Nanobody variants against a MoaD family protein from Methanobacterium

Target, the MoaD family protein: MPEIKFLSNLADLTGEKSLTIEYDGEVSGLIDNLDTKFKGKDFKTTIIDDAGNVKDFVKILINGNDIRGTGGLSSPVKDDDEIVIFQTLAGG

Starting binder, a 123-residue nanobody (VHH): EVKLVESGGGLVQPGGSLRLSCAASGGSAIWYVEGWYRQTPGKQRDLVADILRNGYIHYGDSVKGRFTISRDNTKNTVYLQMNSLKPEDTAVYYCARFNITTYGGELELTDYWGQGTQVTVSS

Folding the sequences together gives this model.
């Protein structure tokens, strides 16, 4: 199962520093599953803008690689992946 | 502790160029992001450009094609080459570094910021 780690204010938002989840698919679907898990916490709207893109201040790294370099929200999530999600700048 | 020292700001006419430098000293991390952010009075800071430890670069839409971020690992310095400057680029430019380290068996994010350098684009 992929392991998801939330840093800084995202750990505060979710109430979790890390979790594992049974999931097979793309990053977009993972975000939807996490948003459902964190119902009422605005998880998806915190990291995805109104146009459906990852916000400029949000980093999503799969095994240390920025998903913007591997296909964005269409990047595949594999069974052994370590996914780190953080913001470089908390919203102002 | 990481210390960041910015230089290269100033006054320039529209269409001109400036090169900002951000020299870092101290601290190491297993993962990090380095970048440039800018702020105009009364507004939130915006991303200009950042570069990951592995060299992947992301630009804000308003500067893509005009600005270039680069890093010299031997000097521990990040540069921002700003070309085709517009009045809208007038701002205080901050360099920043976001270190990811292990603390107590868990990942921690620590951010470091320079004091800022003024860039003014005016005819």
């Amino acid at each position: 199962m992929p392991e998801i780690k939330f840093l800084s204010n995202l750990a505060d938002l979710t109430g979790e520093k890390s979790l594992t989840i049974e999931y097979d698919g793309e990053v977009s679907g993972l975000i939807d599953n996490l948003d459902t898990k964190f119902k009422g916490k605005d998880f998806k709207t915190t990291i995805i803008d109104d146009a459906g893109n990852v916000k400029d201040f949000v980093k999503i790294l799969i095994n240390g690689n920025d998903i913007r370099g591997t296909g964005g929200l269409s990047s595949p999530v594999k069974d052994d992946d370590e996914i780190v999600i953080f913001q470089t700048l908390a919203g102002g | 502790e990481v210390k960041l020292v910015e230089s290269g700001g100033g006054l320039v006419q529209p269409g001109g160029s400036l090169r900002l430098s951000c020299a870092a000293s101290g601290g190491s991390a297993i993962w990090y992001v380095e970048g440039w952010y800018r702020q105009t009075p009364g507004k939130q800071r915006d991303l200009v450009a950042d570069i990951l430890r592995n060299g992947y670069i992301h630009y804000g839409d308003s500067v893509k094609g005009r600005f270039t971020i680069s890093r010299d690992n031997t000097k521990n310095t990040v540069y921002l080459q700003m070309n085709s400057l517009k009045p809208e680029d007038t701002a205080v430019y901050y360099c920043a570094r976001f270190n990811i380290t292990t603390y107590g068996g868990e990942l921690e994010l620590t951010d470091y910021w320079g004091q800022g350098t003024q860039v003014t684009v005016s005819s």

The site centred on hydrophobic residues of the target's strands: Leu7, Leu61, Val84 and Phe86. The binder covered these with Trp31 and Val33 of CDR1 and Ile100, Leu107 and Leu109 of CDR3. Its CDR2 faced a more polar area formed by target Asp56, Lys59, Asn65, Asp66 and Arg68, while its framework met target Asp56, Phe57, Thr88 and Leu89. Residues are numbered sequentially along each chain, without an antibody scheme.

None of these binders was made or assayed, so every structure and binding outcome is a computed prediction. Each mutant was built from the incumbent, the best design up to that point, and compared with it, beginning with the starting binder.

1. H58Q with L109D amounted to a downgrade in predicted binding. Binder Gln58 stayed against target Arg68 and hydrogen-bonded to target Lys59 and the Asp56 backbone. Binder Leu109 had rested on target Leu7, Ser8 and Phe86, whereas aspartate gained hydrogen bonds to Ser8 but left Phe86. A charge beside this hydrophobic patch may have been costly, though neither substitution was tried alone.

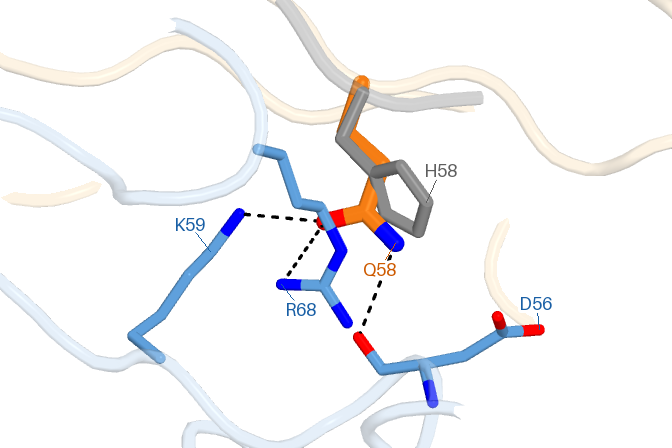
H58Q with target Asp56, Lys59 and Arg68; close-ups show the old side chain in gray, the new one in orange and target residues in blue. Only one of the repeated predictions is pictured each time, with dashes for its possible hydrogen bonds; the description keeps to bonds found in a majority of the models.

2. The D50I mutant's predicted affinity sank far below the incumbent's. Binder Asp50, in CDR2, had formed a salt bridge with target Lys59, and with isoleucine there the binder could not be placed reliably. A hydrocarbon side chain presumably left the lysine's charge without a partner.

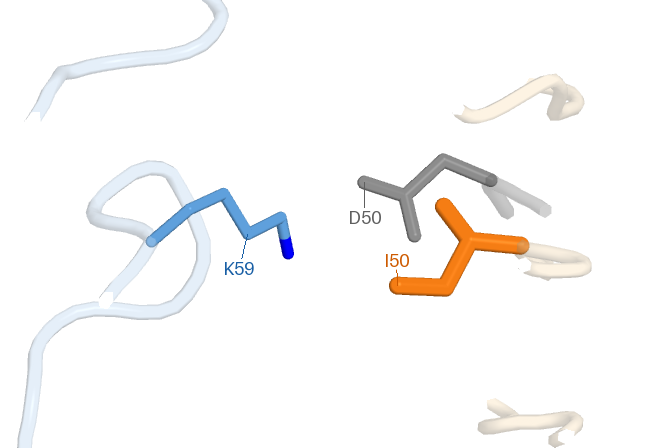
D50I beside target Lys59.

3. For D50N with L107H, the computed outcome was a large loss of binding. Binder Asp50 had paired with target Lys59, and binder Leu107 had lain against target Lys5 and Leu7. No dependable complex emerged for the mutant. Asparagine keeps roughly the shape of aspartate without its charge, which suggested that the charge mattered, but the more polar histidine could also have contributed.

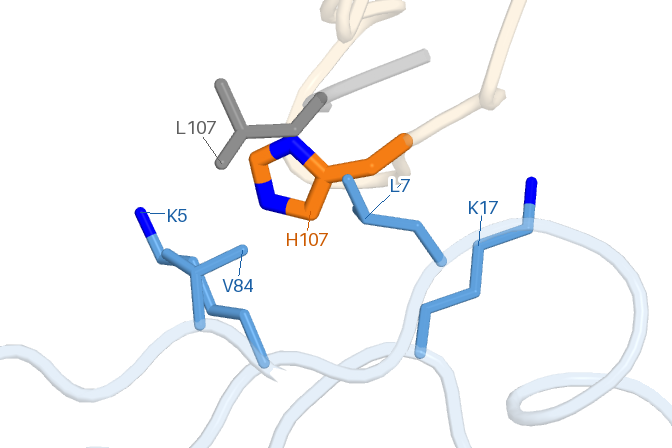
L107H, overlaid on the incumbent's pose, with target Lys5, Leu7, Lys17 and Val84.

4. For the V33N mutant, modelled affinity declined steeply. Binder Val33, in CDR1, had touched the ring of target Phe86, and the mutant's binding mode was uncertain. Burying an amide without good hydrogen-bond partners is expensive, which may explain why a small nonpolar side chain suited this spot better.

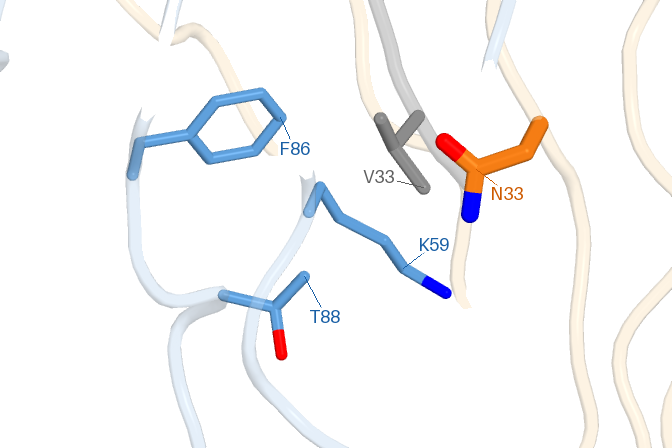
V33N with target Lys59, Phe86 and Thr88.

5. With H58E and L107F, binding was expected to be weaker than the incumbent's. Binder Glu58 formed a salt bridge with target Arg68, but sat against the like-charged target Asp56, to which histidine had hydrogen-bonded. Binder Phe107 kept target Lys5 and traded Leu7 for Glu82 and Val84. The binder's Tyr37 and Leu47 also lost target Phe57. Either substitution could have been responsible.

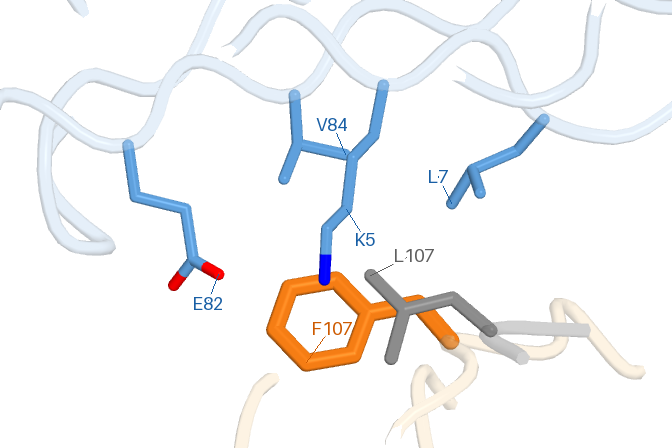
L107F with target Lys5, Leu7, Glu82 and Val84.

6. W31K counted as a downgrade to predicted binding. Binder Trp31 had covered target Leu61, Gly64 and Val84, while lysine found no lasting partner. Binder Tyr32 took up contact with target Leu61, but hydrogen bonds to target Asn65 and Thr88 disappeared elsewhere. A flexible, charged chain seemed a poor replacement for a ring on this nonpolar surface.

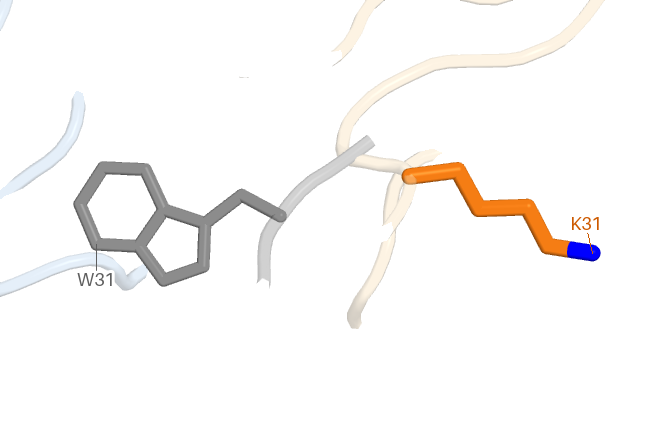
W31K, with the old binder overlaid on the new pose.

7. With W31Y and Y56V, predicted affinity rose above the incumbent's. Binder Tyr31 kept a ring against target Leu61 and Gly64 and, although it left Val84, added a hydrogen bond to target Glu82. In CDR2, binder Val56 still touched target Asp66, Arg68 and Gly69, without the former hydrogen bond to the Arg68 backbone. A ring with a polar tip may have suited the edge of the hydrophobic patch, but the credit could not be divided. Both substitutions were carried forward.

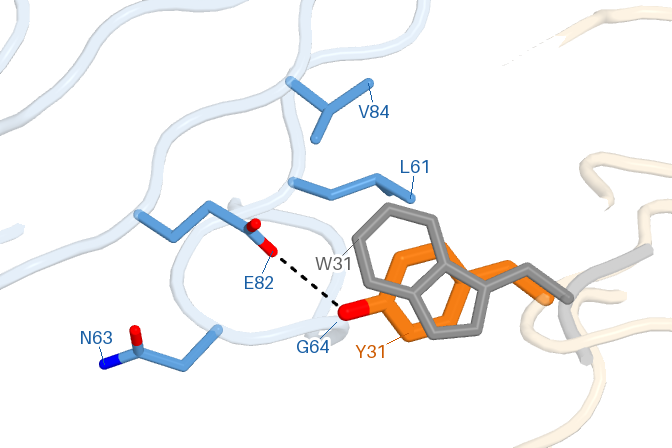
W31Y with target Leu61, Asn63, Gly64, Glu82 and Val84.

8. The modelled outcome for D50F, relative to the new incumbent, was a large loss. Binder Phe50 leaned on target Lys59 and Arg68 but could not form the salt bridge. Nearby, binder Asn54 lost its hydrogen bond to target Asn65, and binder Val56 left target Asp66 and Gly69. The ring's bulk apparently disturbed CDR2 in addition to removing its charge pair.

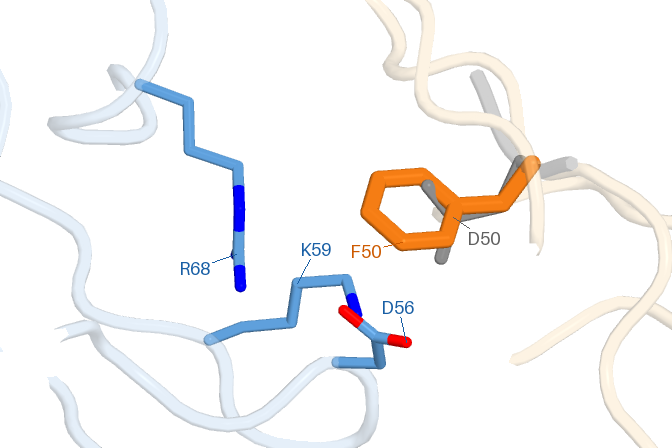
D50F with target Asp56, Lys59 and Arg68.

9. For V33E with F98Y, computed affinity fell sharply. In the incumbent, binder Val33 touched target Lys59 and Phe86, and binder Phe98, in CDR3, rested on target Thr88. The mutant had no trustworthy placement. The result fitted V33N in suggesting that position 33 tolerated polar groups poorly, even with a lysine nearby, although the added hydroxyl at 98 was not examined separately.

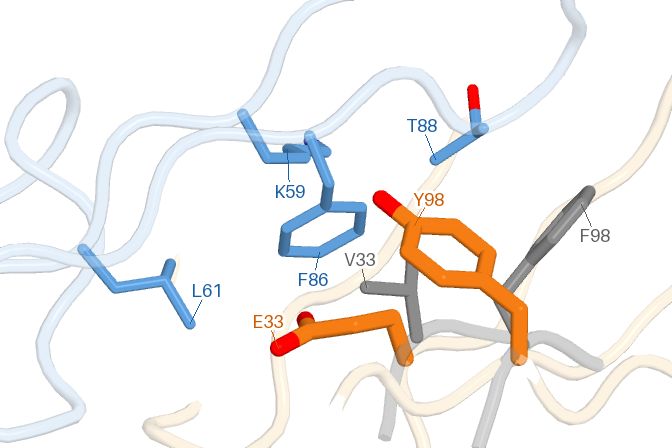
F98Y and V33E, overlaid on the incumbent's pose, with target Lys59, Leu61, Phe86 and Thr88.

10. The L109S mutant was expected to bind more weakly than the incumbent. Binder Ser109 still reached target Leu7 and hydrogen-bonded to target Ser8, but it lost leucine's contact with target Phe86. Aspartate had made a similar trade in mutant 1. Here the substitution stood alone, suggesting that the hydrogen bond did not repay the lost hydrophobic cover.

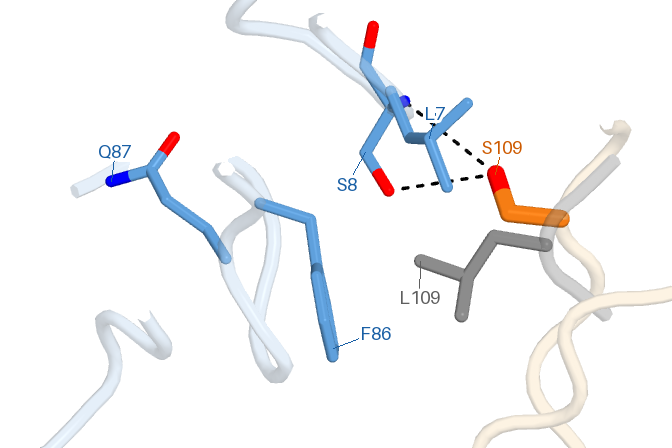
L109S with target Leu7, Ser8, Phe86 and Gln87.

11. D50P with F98H was a severe downgrade to predicted binding. The substitutions replaced the binder's salt-bridge partner for target Lys59 and its phenyl ring on target Thr88, and the resulting complex was too uncertain to interpret. Proline lacks the charge and also constrains the backbone. Earlier mutants suggested that losing binder Asp50 could suffice, so little could be learned about histidine at 98.

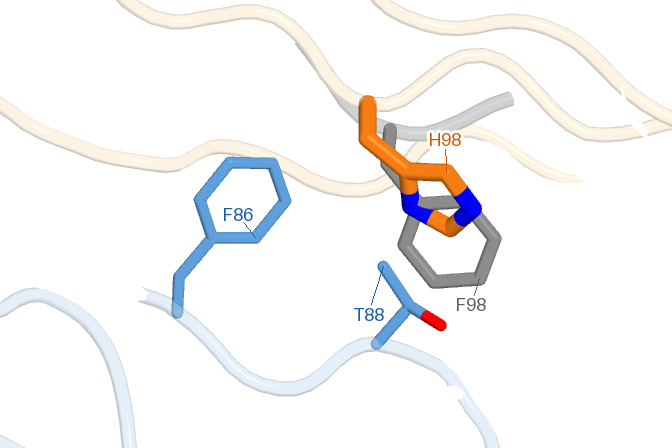
F98H with target Phe86 and Thr88.

12. With H58N and L109Y, modelled affinity dropped below the incumbent's. Binder His58 had hydrogen-bonded to target Asp56 and Arg68, whereas asparagine merely lay against Arg68. Binder Tyr109 covered target Leu7, Ser8 and Phe86 and hydrogen-bonded to the backbone of target Gln87 and Thr88. The loss at 58 may have outweighed these additions, or the larger ring may have carried its own cost.

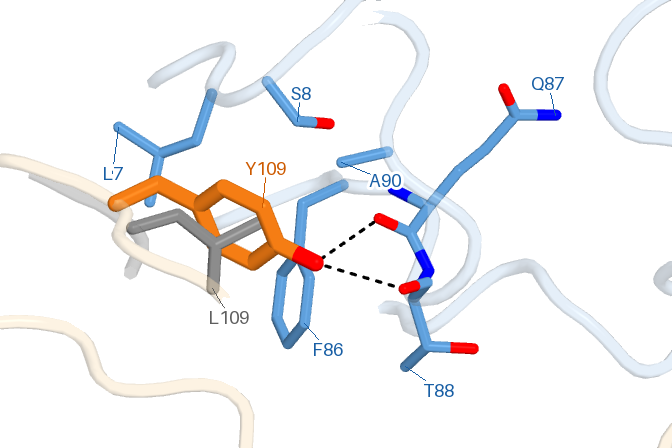
L109Y with target Leu7, Ser8, Phe86, Gln87, Thr88 and Ala90.

13. The predicted binding outcome for E34M with R53Q was a gain over the incumbent. Neither binder position, 34 in CDR1 or 53 in CDR2, held a persistent contact with the target before or after. The only addition was between binder Leu52 and target Asn65, so the contacts did little to explain the result. Both substitutions were carried forward.

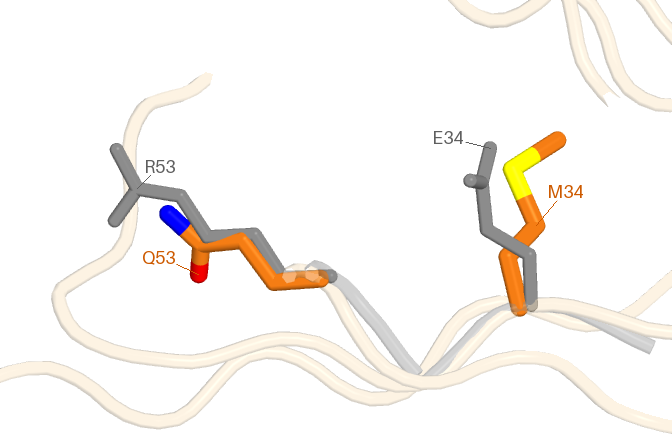
E34M and R53Q, with no target residue near enough to draw.

14. For the D50W mutant, computed affinity declined heavily. Like phenylalanine, binder Trp50 lay against target Lys59 and Arg68 in place of the salt bridge. Contacts shifted in CDR1 too: binder Tyr31 left target Gly64 and Glu82 for Phe86, which binder Val33 no longer touched. Once more, aromatic surface seemed unable to replace the negative charge.

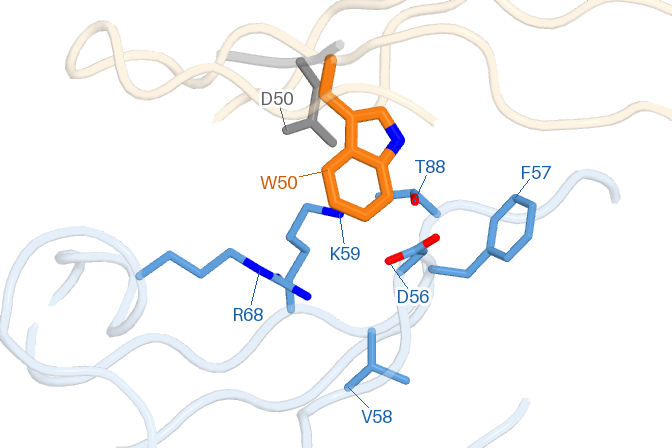
D50W with target Asp56, Phe57, Val58, Lys59, Arg68 and Thr88.

15. With L52D, binding was expected to be stronger than the incumbent's. Binder Leu52, in CDR2, had touched target Leu61, Asn65 and Asp66, while aspartate sat close to the like charge of Asp66, normally an unfavorable arrangement. Binder Asn54 switched its hydrogen bond from target Asn65 to the Gly64 backbone, and binder Tyr31 exchanged target Gly64 and Glu82 for Phe86. These contacts did not clearly account for the gain. The substitution was carried forward.

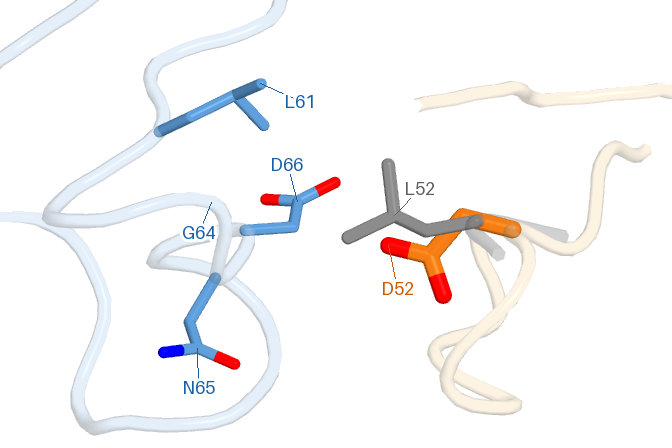
L52D with target Leu61, Gly64, Asn65 and Asp66.

16. D52G with I100M came out as a downgrade in modelled binding. Binder Gly52 removed the like-charge pairing but made no stable contact. In CDR3, binder Met100 kept target Leu7 and Phe86 and added Val84. Binder Asn54 regained its hydrogen bond to target Asn65, while binder Tyr37 lost its bond to target Thr88. Both new residues are more flexible than those they replaced, a possible cost that could not be assigned to either.

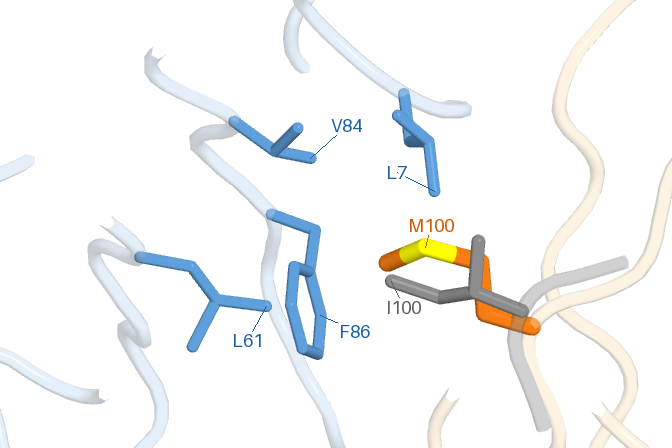
I100M with target Leu7, Leu61, Val84 and Phe86.

17. With D50Y and E106D, predicted affinity fell far below the incumbent's. Both binder positions had formed salt bridges, Asp50 with target Lys59 and Glu106, in CDR3, with target Lys17. The mutant could not be positioned with any certainty. Losing the charge at 50 was the likelier cause given the earlier mutants, though the shorter acid at 106 may also have mattered.

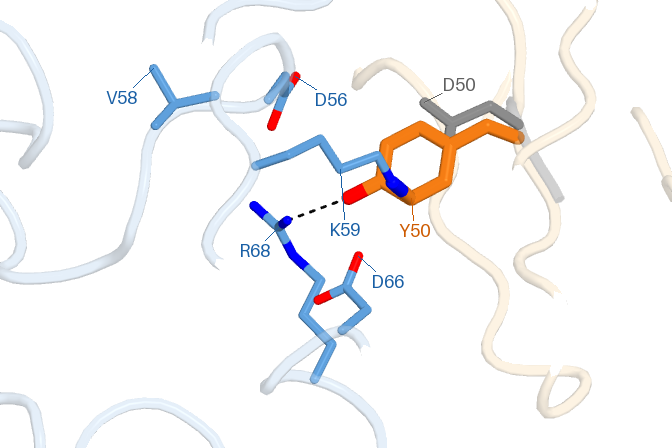
D50Y with target Asp56, Val58, Lys59, Asp66 and Arg68.

18. For Y31R with F98R, the computed outcome was a large loss of binding. Binder Arg31 gave up target Leu61 and Phe86 for a salt bridge with target Glu82. Binder Arg98 kept target Thr88, added Phe86 and Leu89, and hydrogen-bonded to the target's Gln87 backbone. Meanwhile, binder Ile100 left target Leu7 and binder Leu107 left target Lys5. The new polar contacts apparently did not offset replacing both rings with charges around the hydrophobic patch.

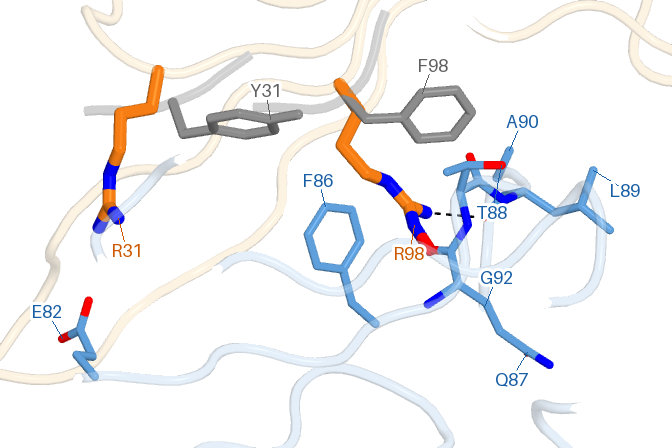
F98R and Y31R with target Glu82, Phe86, Gln87, Thr88, Leu89, Ala90 and Gly92.

The best design overall was mutant 15, which carried W31Y, E34M, L52D, R53Q and Y56V. It was predicted to bind far better than the starting binder, and its interface was modelled with confidence.

Final binder: EVKLVESGGGLVQPGGSLRLSCAASGGSAIYYVMGWYRQTPGKQRDLVADIDQNGVIHYGDSVKGRFTISRDNTKNTVYLQMNSLKPEDTAVYYCARFNITTYGGELELTDYWGQGTQVTVSS

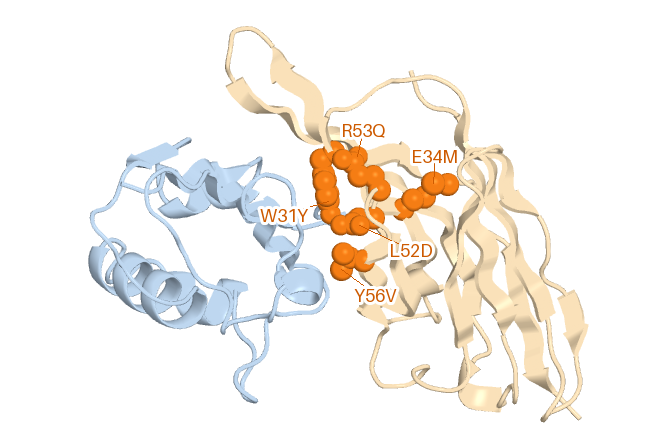
The whole final complex, with the target in pale blue, the binder in pale orange and side chains that differ from the start as orange spheres.

Above all, the predictions favored aspartate at binder position 50, opposite target Lys59. Every mutant that replaced it fared far worse, whether the new side chain was aliphatic, aromatic or a neutral amide. Nearby, they favored keeping binder His58 against target Asp56 and Arg68, although its replacements always came with another substitution. They also preferred binder Asp52 to leucine, and binder Met34 and Gln53 as a pair, for reasons the contacts left open.

Over the target's hydrophobic strands, the predictions favored an aromatic ring at binder position 31 (best as tyrosine, together with binder Val56), a small nonpolar residue at 33 and leucine at 109. The best design also kept binder Ile100 and Leu107 on that patch, binder Phe98 on target Thr88 and binder Glu106 paired with target Lys17, though none of these was varied alone. Its framework contacts, from Tyr37, Leu47 and Trp113, were never probed by substitution. The changes to avoid were removing the charge at binder position 50, putting a positive charge at 31, and placing small polar or acidic side chains at 33 or 109. An added hydrogen bond or salt bridge was not in itself a sign of better predicted binding.